Fitting a nanobody to a DUF721 domain

A protein surface that mixes greasy and charged side chains poses an awkward chemical problem: a binder must cover the greasy ones while leaving the charged ones with water or a polar partner. The target here, a DUF721 domain-containing protein from a Planctomycetota bacterium, offered such a site, a helix carrying a phenylalanine and a cysteine among acidic and basic neighbours. All the structures and outcomes below come from computational predictions of the interface, not from measurements.

Target sequence: MDSSRHGNPVLVREYISRLLHQRGWTRTSEYRAVFSAWERTIPESIAKRSKPVSFRSGRLIVVVSSAPLLDELRCFRSSEFLNLLNSDLGSHPESRNVVVQKLVFKSA

Starting nanobody: QVQLVESVGGLVQPGDSLRLSCAASGPDYILEHLAWFRQVPGKEREFVSHIDSSGKPYYADSVEGRFTISRDSAKRTVYLQMNTLAPEDTAAYYCAAKYKSENSNNDDNYQVSWGQGTLVTVSS

Structure prediction before any mutation:
């Protein structure tokens, strides 16, 4: 039987925290923070035609549904948007330690 | 740091043509991509046209057929020929250049320079 039914609230909290750390759930929170920052900071006309799909090892991968837009983002807007994302992440307490190192744009 | 200077824009009437130029100065890096963007005050910067190192042009749907981008590698200059201008083309026009700077063999050592912009006004 699961003895957690009678567990001390502090012990349950500590167990849940350790499980999140061991299974990499802290990184899942970082992915969510970065995806939310994309939606908050990127111009709506671009955000509608793009979708962040992965954040791993500091790399944010964004798929783009329009070939002309993909060219624009890859060639000219990557540094600009990287700076916008990191500025937004740094302005929120829950994400101030999250940094996007590189934006990678791919076709859908 | 490559610096970009756009030609003086202008005030024109609908249907007129205008040619913009943008010249690079500073370090003699190869300009792999050259582009024009435009911005109406209070709106986001909008892509207009791009020309790569092979001379292949790309256009936003809103300007294709009316605008022509070209480059002169010897003069390190990009041009935008704007025909059949309409009031919706009124904006500050910016040139941009993407280049690999310094002695790094790292593919991540690309930089983008922007011009300060030049105003084009199309009015009746």
């Amino acid at each position: 039987m699961d003895s957690s039914r009678h567990g001390n609230p502090v012990l349950v909290r500590e167990y849940i925290s350790r499980l999140l750390h061991q299974r990499g759930w802290t990184r899942t929170s970082e992915y969510r923070a970065v995806f939310s920052a994309w939606e908050r900071t990127i111009p709506e006309s671009i955000a509608k035609r793009s979708k962040p799909v992965s954040f791993r090892s500091g790399r944010l991968i964004v798929v783009v549904s329009s070939a002309p837009l993909l060219d624009e983002l890859r060639c000219f807007r990557s540094s600009e948007f990287l700076n916008l994302l990191n500025s937004d992440l740094g302005s929120h307490p829950e994400s101030r330690n999250v940094v996007v190192q590189k934006l990678v744009f791919k076709s859908a | 740091q490559v610096q970009l200077v756009e030609s003086v824009g202008g005030l024109v009437q609908p249907g007129d043509s205008l040619r913009l130029s943008c010249a690079a100065s500073g370090p003699d890096y190869i300009l792999e991509h050259l582009a024009w963007f435009r911005q109406v005050p209070g709106k986001e910067r909008e892509f207009v046209s791009h020309i790569d190192s092979s001379g292949k042009p790309y256009y936003a749907d809103s300007v294709e057929g009316r605008f022509t981008i070209s480059r002169d590698s010897a003069k390190r200059t990009v041009y935008l020929q704007m025909n059949t201008l309409a009031p919706e083309d009124t904006a500050a026009y910016y040139c941009a250049a993407k280049y690999k700077s310094e002695n790094s063999n790292n593919d991540d050592n690309y930089q983008v320079s922007w011009g300060q912009g030049t105003l084009v006004t199309v009015s009746s």

Residues are numbered sequentially along each chain, not by an antibody scheme. At the start, the nanobody's H33, A35, F37, H50, A96 and V112 surrounded the target's F76, while its framework residues F37 and F47 lay against the target's E72. Each trial edited the best nanobody so far, called the parent.

Trial 1 combined A35P in CDR1 with A96S in CDR3, replacing two alanines that rested against the target's F76. Predicted affinity decreased, and the variant could not be placed reliably on the target. Proline may have disturbed the backbone, or serine's hydroxyl may have suited the aromatic ring poorly, but the two effects could not be separated.

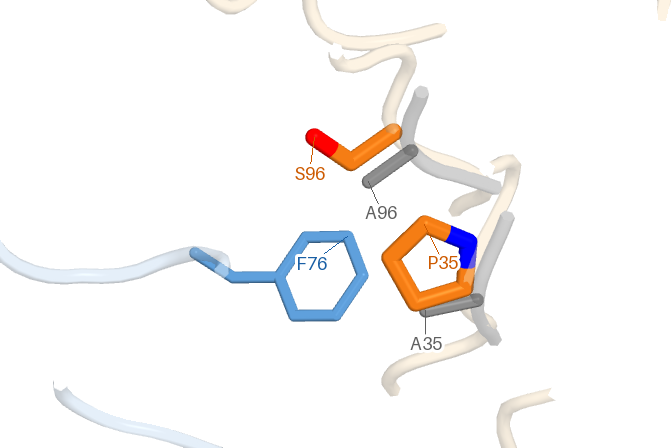
A35P and A96S are overlaid on the parent's pose near target F76, with old side chains in gray, new ones in orange and target residues in blue. Throughout, dashed lines are the polar contacts of just the one model drawn; the text goes by what most predictions agree on, which may be fewer bonds.

Trial 2 made L34P in CDR1 and Y58G in CDR2. The leucine had only grazed the target's F76, as the tyrosine had its D71. The pair was predicted to be damaging and left the binding orientation uncertain. Since neither old residue offered much contact, the cause may have lain in the nanobody's own fold, where proline restricts the backbone and glycine loosens it.

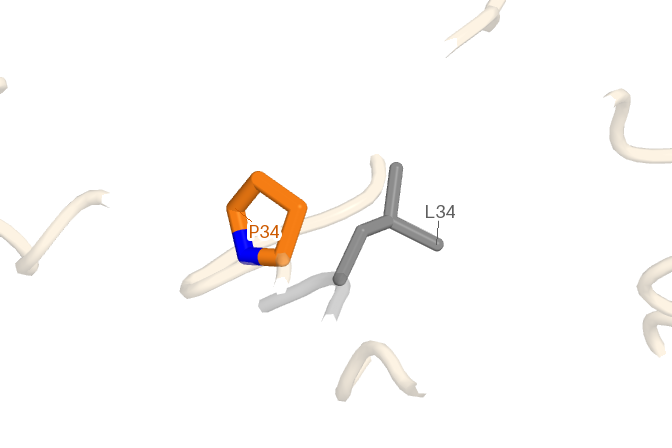
L34P is shown, with no target residue near enough to draw.

In trial 3, A96G alone removed a methyl group that touched the target's F76. Predicted affinity fell, and no dependable model of the complex emerged. Even this small side chain seemed to matter, either by filling space beside the ring or by steadying the base of CDR3.

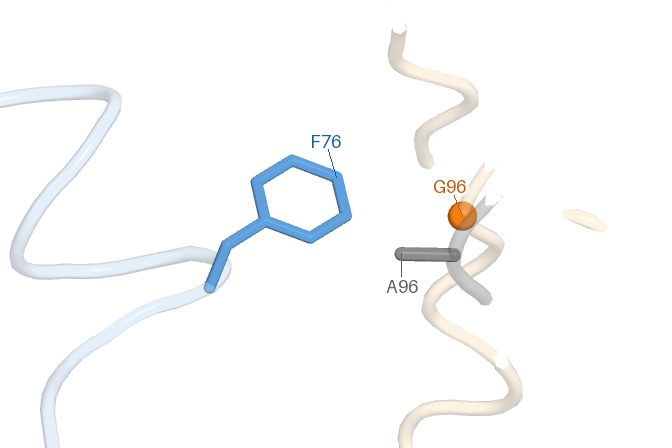
A96G is shown beside target F76.

Trial 4 introduced K98I and V112F in CDR3. The lysine had hydrogen-bonded to the backbone of the target's R74 and leaned on C75, while the valine met F76. Together the edits lowered predicted affinity, with no clear binding arrangement. Isoleucine's side chain cannot donate that hydrogen bond, and phenylalanine may have been too large for valine's place.

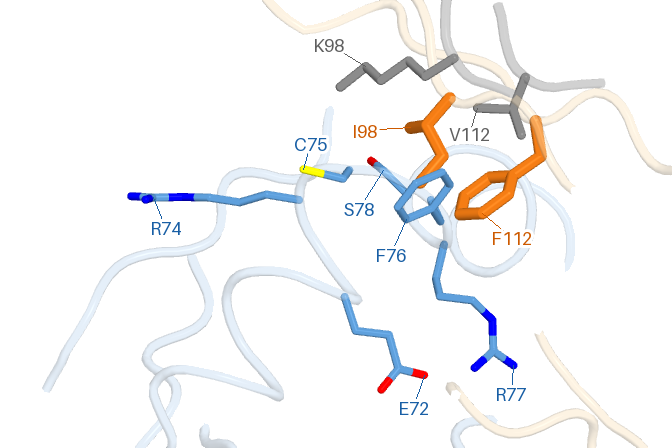
K98I and V112F are overlaid on the parent's pose, with target E72, R74, C75, F76, R77 and S78.

Trial 5 paired L34I with H50Y. The leucine lay at the fringe of the target's F76, whereas the histidine pressed against that ring and hydrogen-bonded to the target's D71. The combination was predicted to be damaging, and its contacts could not be read with confidence. Tyrosine is longer than histidine and may have been unable to serve both partners in the same space.

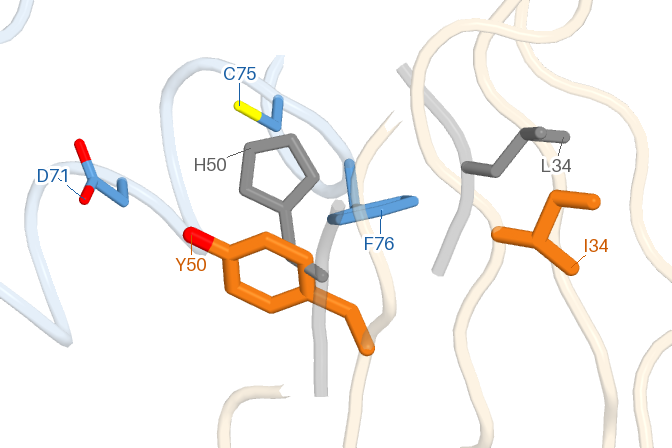
H50Y and L34I are shown with target D71, C75 and F76.

Trial 6 tried L34I with Y58R, at positions that had only brushed the target's F76 and D71, respectively. These edits were predicted to be tolerated, but without a gain the starting design remained the parent. The isoleucine stayed marginal, and the arginine formed a salt bridge with D71. An exposed salt bridge may barely repay the cost of displacing water and ordering a long side chain. The result also pointed toward H50Y as the likelier problem in trial 5.

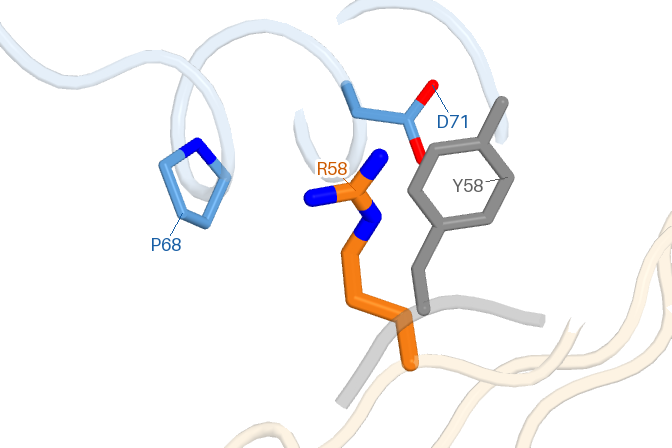
Y58R is shown with target P68 and D71.

Trial 7 made Y58T alone, replacing the tyrosine that skimmed the target's D71. Predicted affinity increased, and this variant became the parent. The threonine settled against both P68 and D71 of the target. Its short, branched side chain apparently fitted this part of the helix more closely than the large ring had.

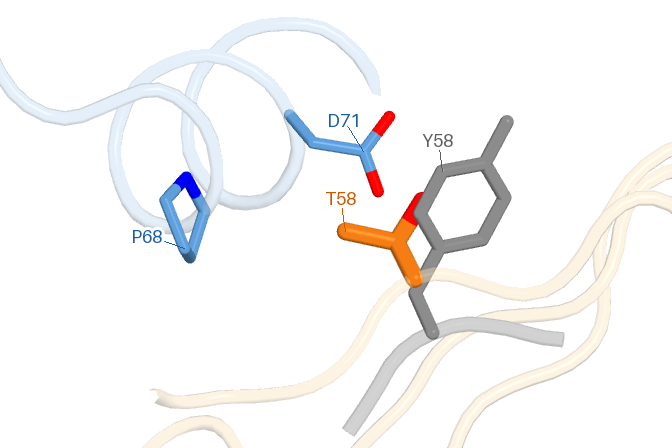
Y58T is shown with target P68 and D71.

Trial 8 brought A97R and D107A into CDR3. The alanine had been in faint contact with the target's F76, and the aspartate had no consistent partner. The pair was predicted to be advantageous, and both edits were carried forward. Neither new residue added a contact, but others shifted: the nanobody's H50 gained contact with the target's C75, its H33 drew back from C75, and its K98 reached F76. The benefit was probably indirect and could not be assigned to either edit.

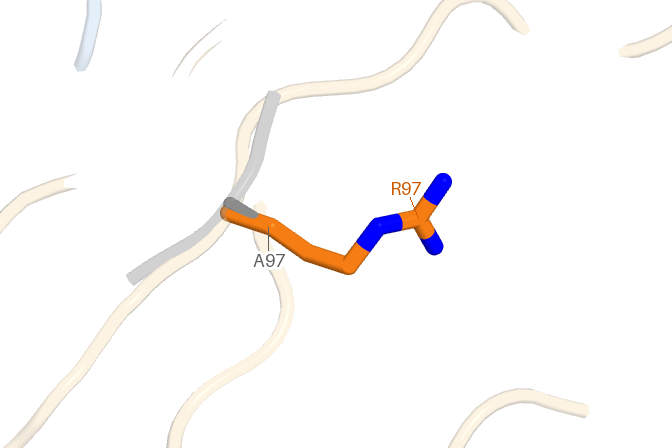
A97R is shown, with no target residue within drawing range.

In trial 9, A35R replaced one of the alanines lying against the target's F76. Predicted affinity decreased sharply, and the nanobody had no well-defined position on the target. A long, charged side chain probably crowded the space that the ring needed, in surroundings poorly suited to a charge.

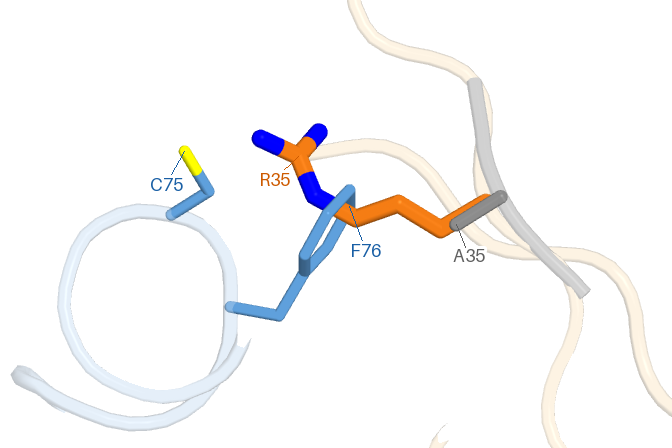
A35R is overlaid on the parent's pose near target C75 and F76.

Trial 10 combined T58Y with N109D. The threonine had touched the target's P68 and D71, while the asparagine made no lasting contact. This was predicted to be severely damaging. The restored tyrosine rested on D71 but lost P68, in keeping with trial 7. The aspartate found no steady partner on the target, though its added charge may have contributed to the drop.

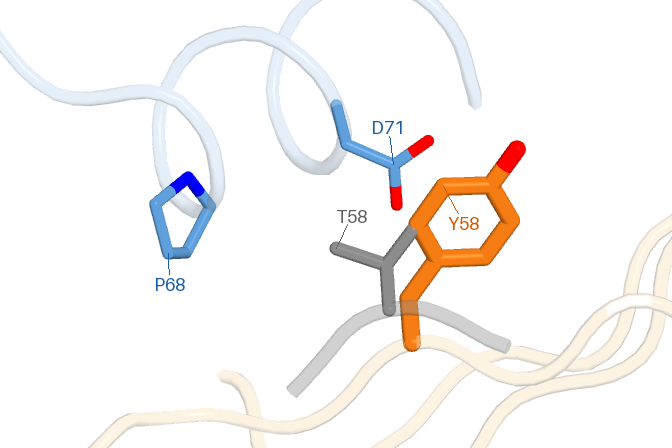
T58Y is shown beside target P68 and D71.

Trial 11 made H33S and D108Q. By now the histidine only grazed the target's C75 and F76, while the aspartate lay against the target's K102 in a salt bridge. Predicted affinity rose, and both edits passed into the parent. The serine touched F76 lightly, and the glutamine traded the salt bridge for a hydrogen bond to the backbone of the target's L103. A neutral amide is cheaper to take out of water than a carboxylate, which may have helped, although the smaller residue at 33 could also have played a part.

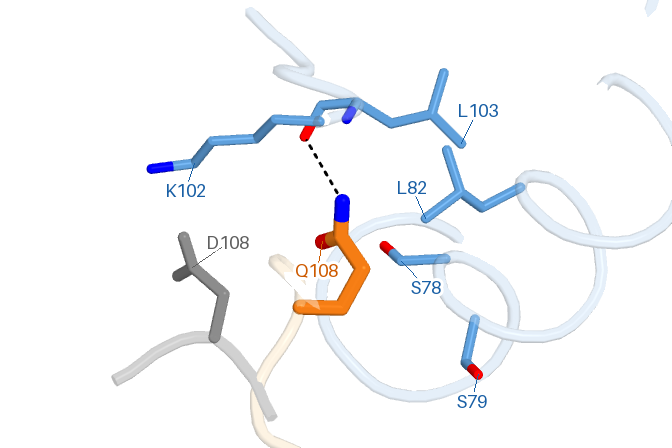
D108Q is shown with target S78, S79, L82, K102 and L103.

Trial 12 joined A35G to R97A, which reversed one edit from trial 8. The alanine had sat against the target's F76, and the arginine had scarcely reached it. The pair was predicted to be advantageous and gave the next parent. Both new residues had only slight contact with F76, but the nanobody's framework E44 gained hydrogen bonds to the backbone of the target's E44 and S45, and to the S45 side chain. Removing bulk may have let the nanobody seat itself differently. Evidently arginine at 97 was not essential in this setting.

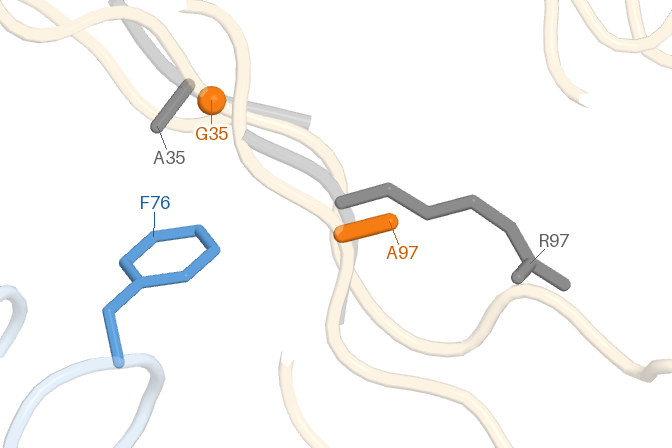
A35G and R97A are shown near target F76.

Trial 13 tested L34F with K98S. The leucine was still peripheral to the target's F76, and the lysine lay along C75. A large decrease in predicted affinity followed. The phenylalanine hardly engaged the target, and the serine touched F76 instead of C75. Shortening the lysine may have uncovered the cysteine, or the larger residue at 34 may have strained the nanobody's core.

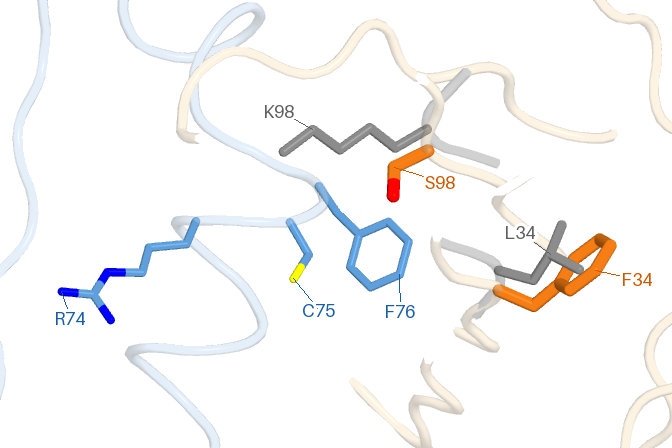
K98S and L34F are shown with target R74, C75 and F76.

Trial 14 made H50F and A97V. The histidine had hydrogen-bonded to the target's D71 while touching D71, C75 and F76, and the alanine just reached F76. The edits were predicted to be strongly damaging. Phenylalanine kept the same neighbours but lost the hydrogen bond, the valine stayed marginal, and the nanobody's T58 lost contact with D71. Covering a carboxylate without offering it a polar partner is a plausible cause, though A97V may have shared the blame.

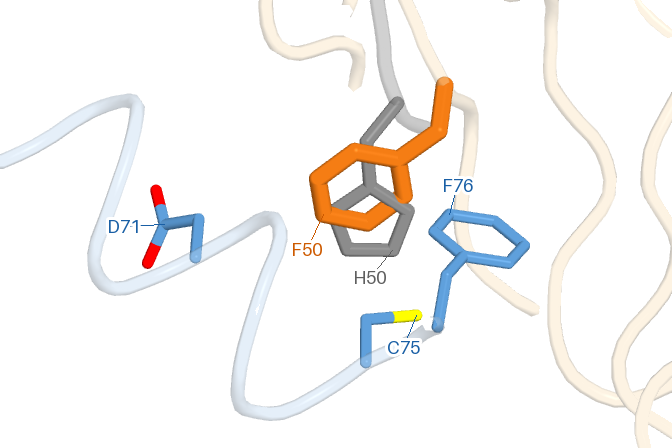
H50F is shown with target D71, C75 and F76.

In trial 15, D28G changed a CDR1 aspartate that had no regular contact with the target. Predicted affinity was essentially unchanged, and the parent was retained. The glycine made no steady contact either, suggesting that this side chain mattered little to the interface.

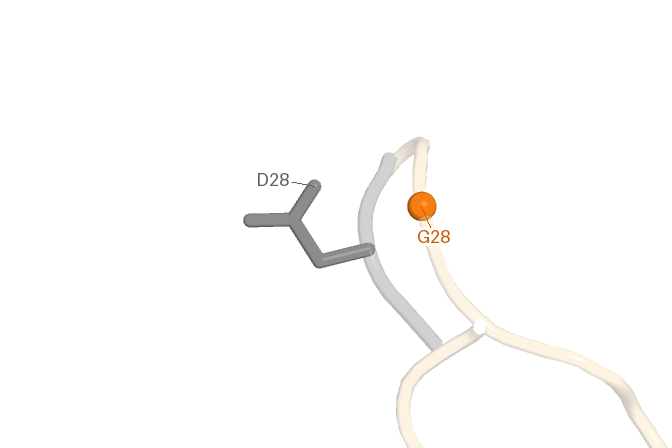
D28G is shown, with no target residue close enough to appear.

Trial 16 coupled D28G with S33H. The aspartate lay off the interface, while in this parent the serine rested against the target's F76. The pair was predicted to be tolerated, with no clear gain, and was not kept. The histidine touched both C75 and F76, and the nanobody's K98 regained its hydrogen bond to the backbone of the target's R74. These added contacts did not explain the flat result. With D28G neutral alone, position 33 seemed to accept either residue, making D108Q the likelier source of the gain in trial 11.

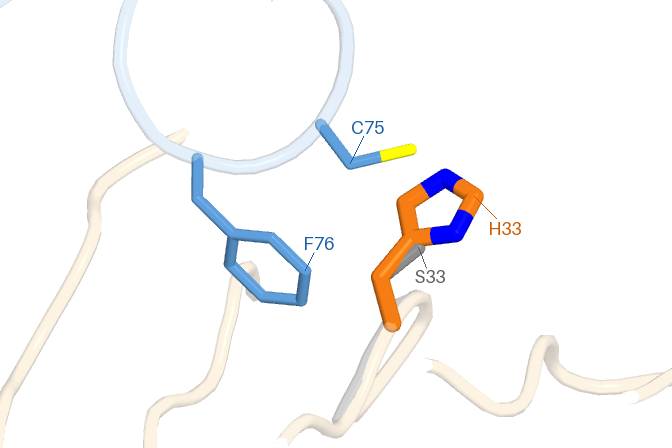
S33H is shown beside target C75 and F76.

Trial 17 introduced G35F and A97I, replacing two residues that only brushed the target's F76. Predicted affinity dropped steeply, and no trustworthy binding geometry was found. As with arginine in trial 9, a large side chain at 35 probably competed with the target's ring for room, although the isoleucine may have added strain.

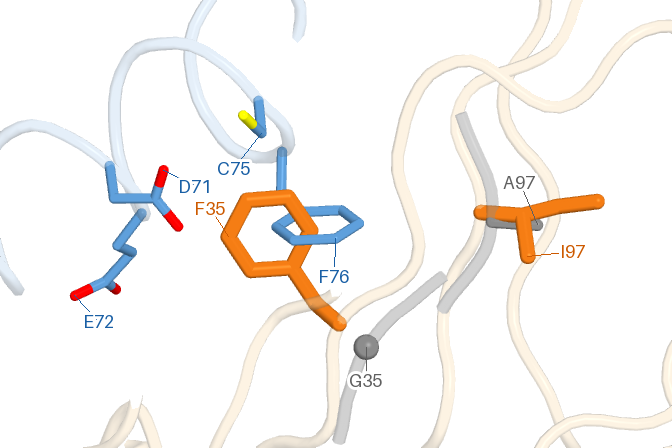
G35F and A97I are overlaid on the parent's pose, with target D71, E72, C75 and F76.

Trial 18 made T58K, where the threonine lay against the target's D71. The edit was predicted to be highly damaging, leaving the complex too uncertain to assign contacts. A flexible lysine probably could not reproduce threonine's close fit, despite the nearby negative charge. Arginine had been tolerated here in trial 6, but that comparison was with tyrosine in an earlier parent.

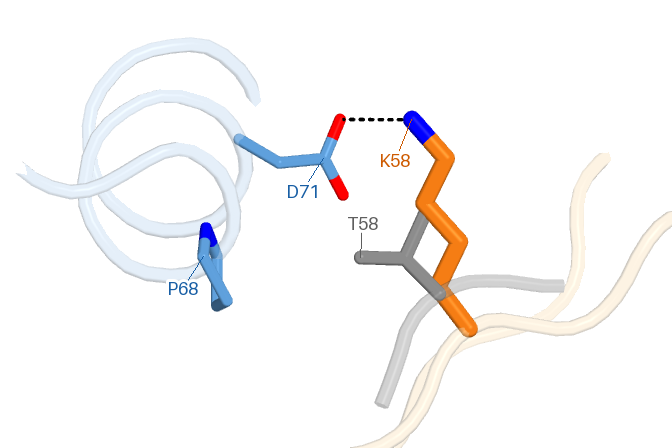
T58K is shown with target P68 and D71.

The best design overall came from trial 12. It carried H33S, A35G, Y58T, D107A and D108Q, with position 97 back at its original alanine. Its predicted affinity was far higher than that of the starting nanobody, and its interface was modelled with confidence.

Final nanobody: QVQLVESVGGLVQPGDSLRLSCAASGPDYILESLGWFRQVPGKEREFVSHIDSSGKPTYADSVEGRFTISRDSAKRTVYLQMNTLAPEDTAAYYCAAKYKSENSNNAQNYQVSWGQGTLVTVSS

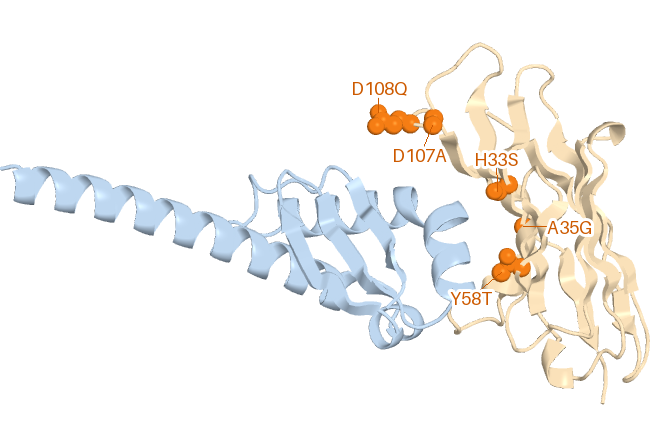
The whole final complex is shown with the target in pale blue, the nanobody in pale orange and the side chains that differ from the start as orange spheres.

The predictions favored a binder that enclosed the target's F76 without crowding it. The nanobody's S33, F37, H50, A96 and V112 lined that space, with glycine at 35 leaving room. Alanine was preferred to glycine at 96, while 33 accepted serine or histidine. Around this centre, the framework aromatics F37, F47 and W114 covered the target's P68, E72 and R77, and the nanobody's long K98 side chain lay against C75.

At the polar edges, the predictions favored close fit and hydrogen bonds: histidine at 50 and a compact threonine at 58 for the target's D71, glutamate at 44 for the target's S45 and nearby backbone, and probably a neutral glutamine at 108. They argued against bulk at 35 and against choosing a long, positive residue at 58 merely because an acid lay opposite. Variants with proline at 34 or 35, or with H50 or K98 replaced, also lost predicted affinity, though each carried a second edit that may have contributed.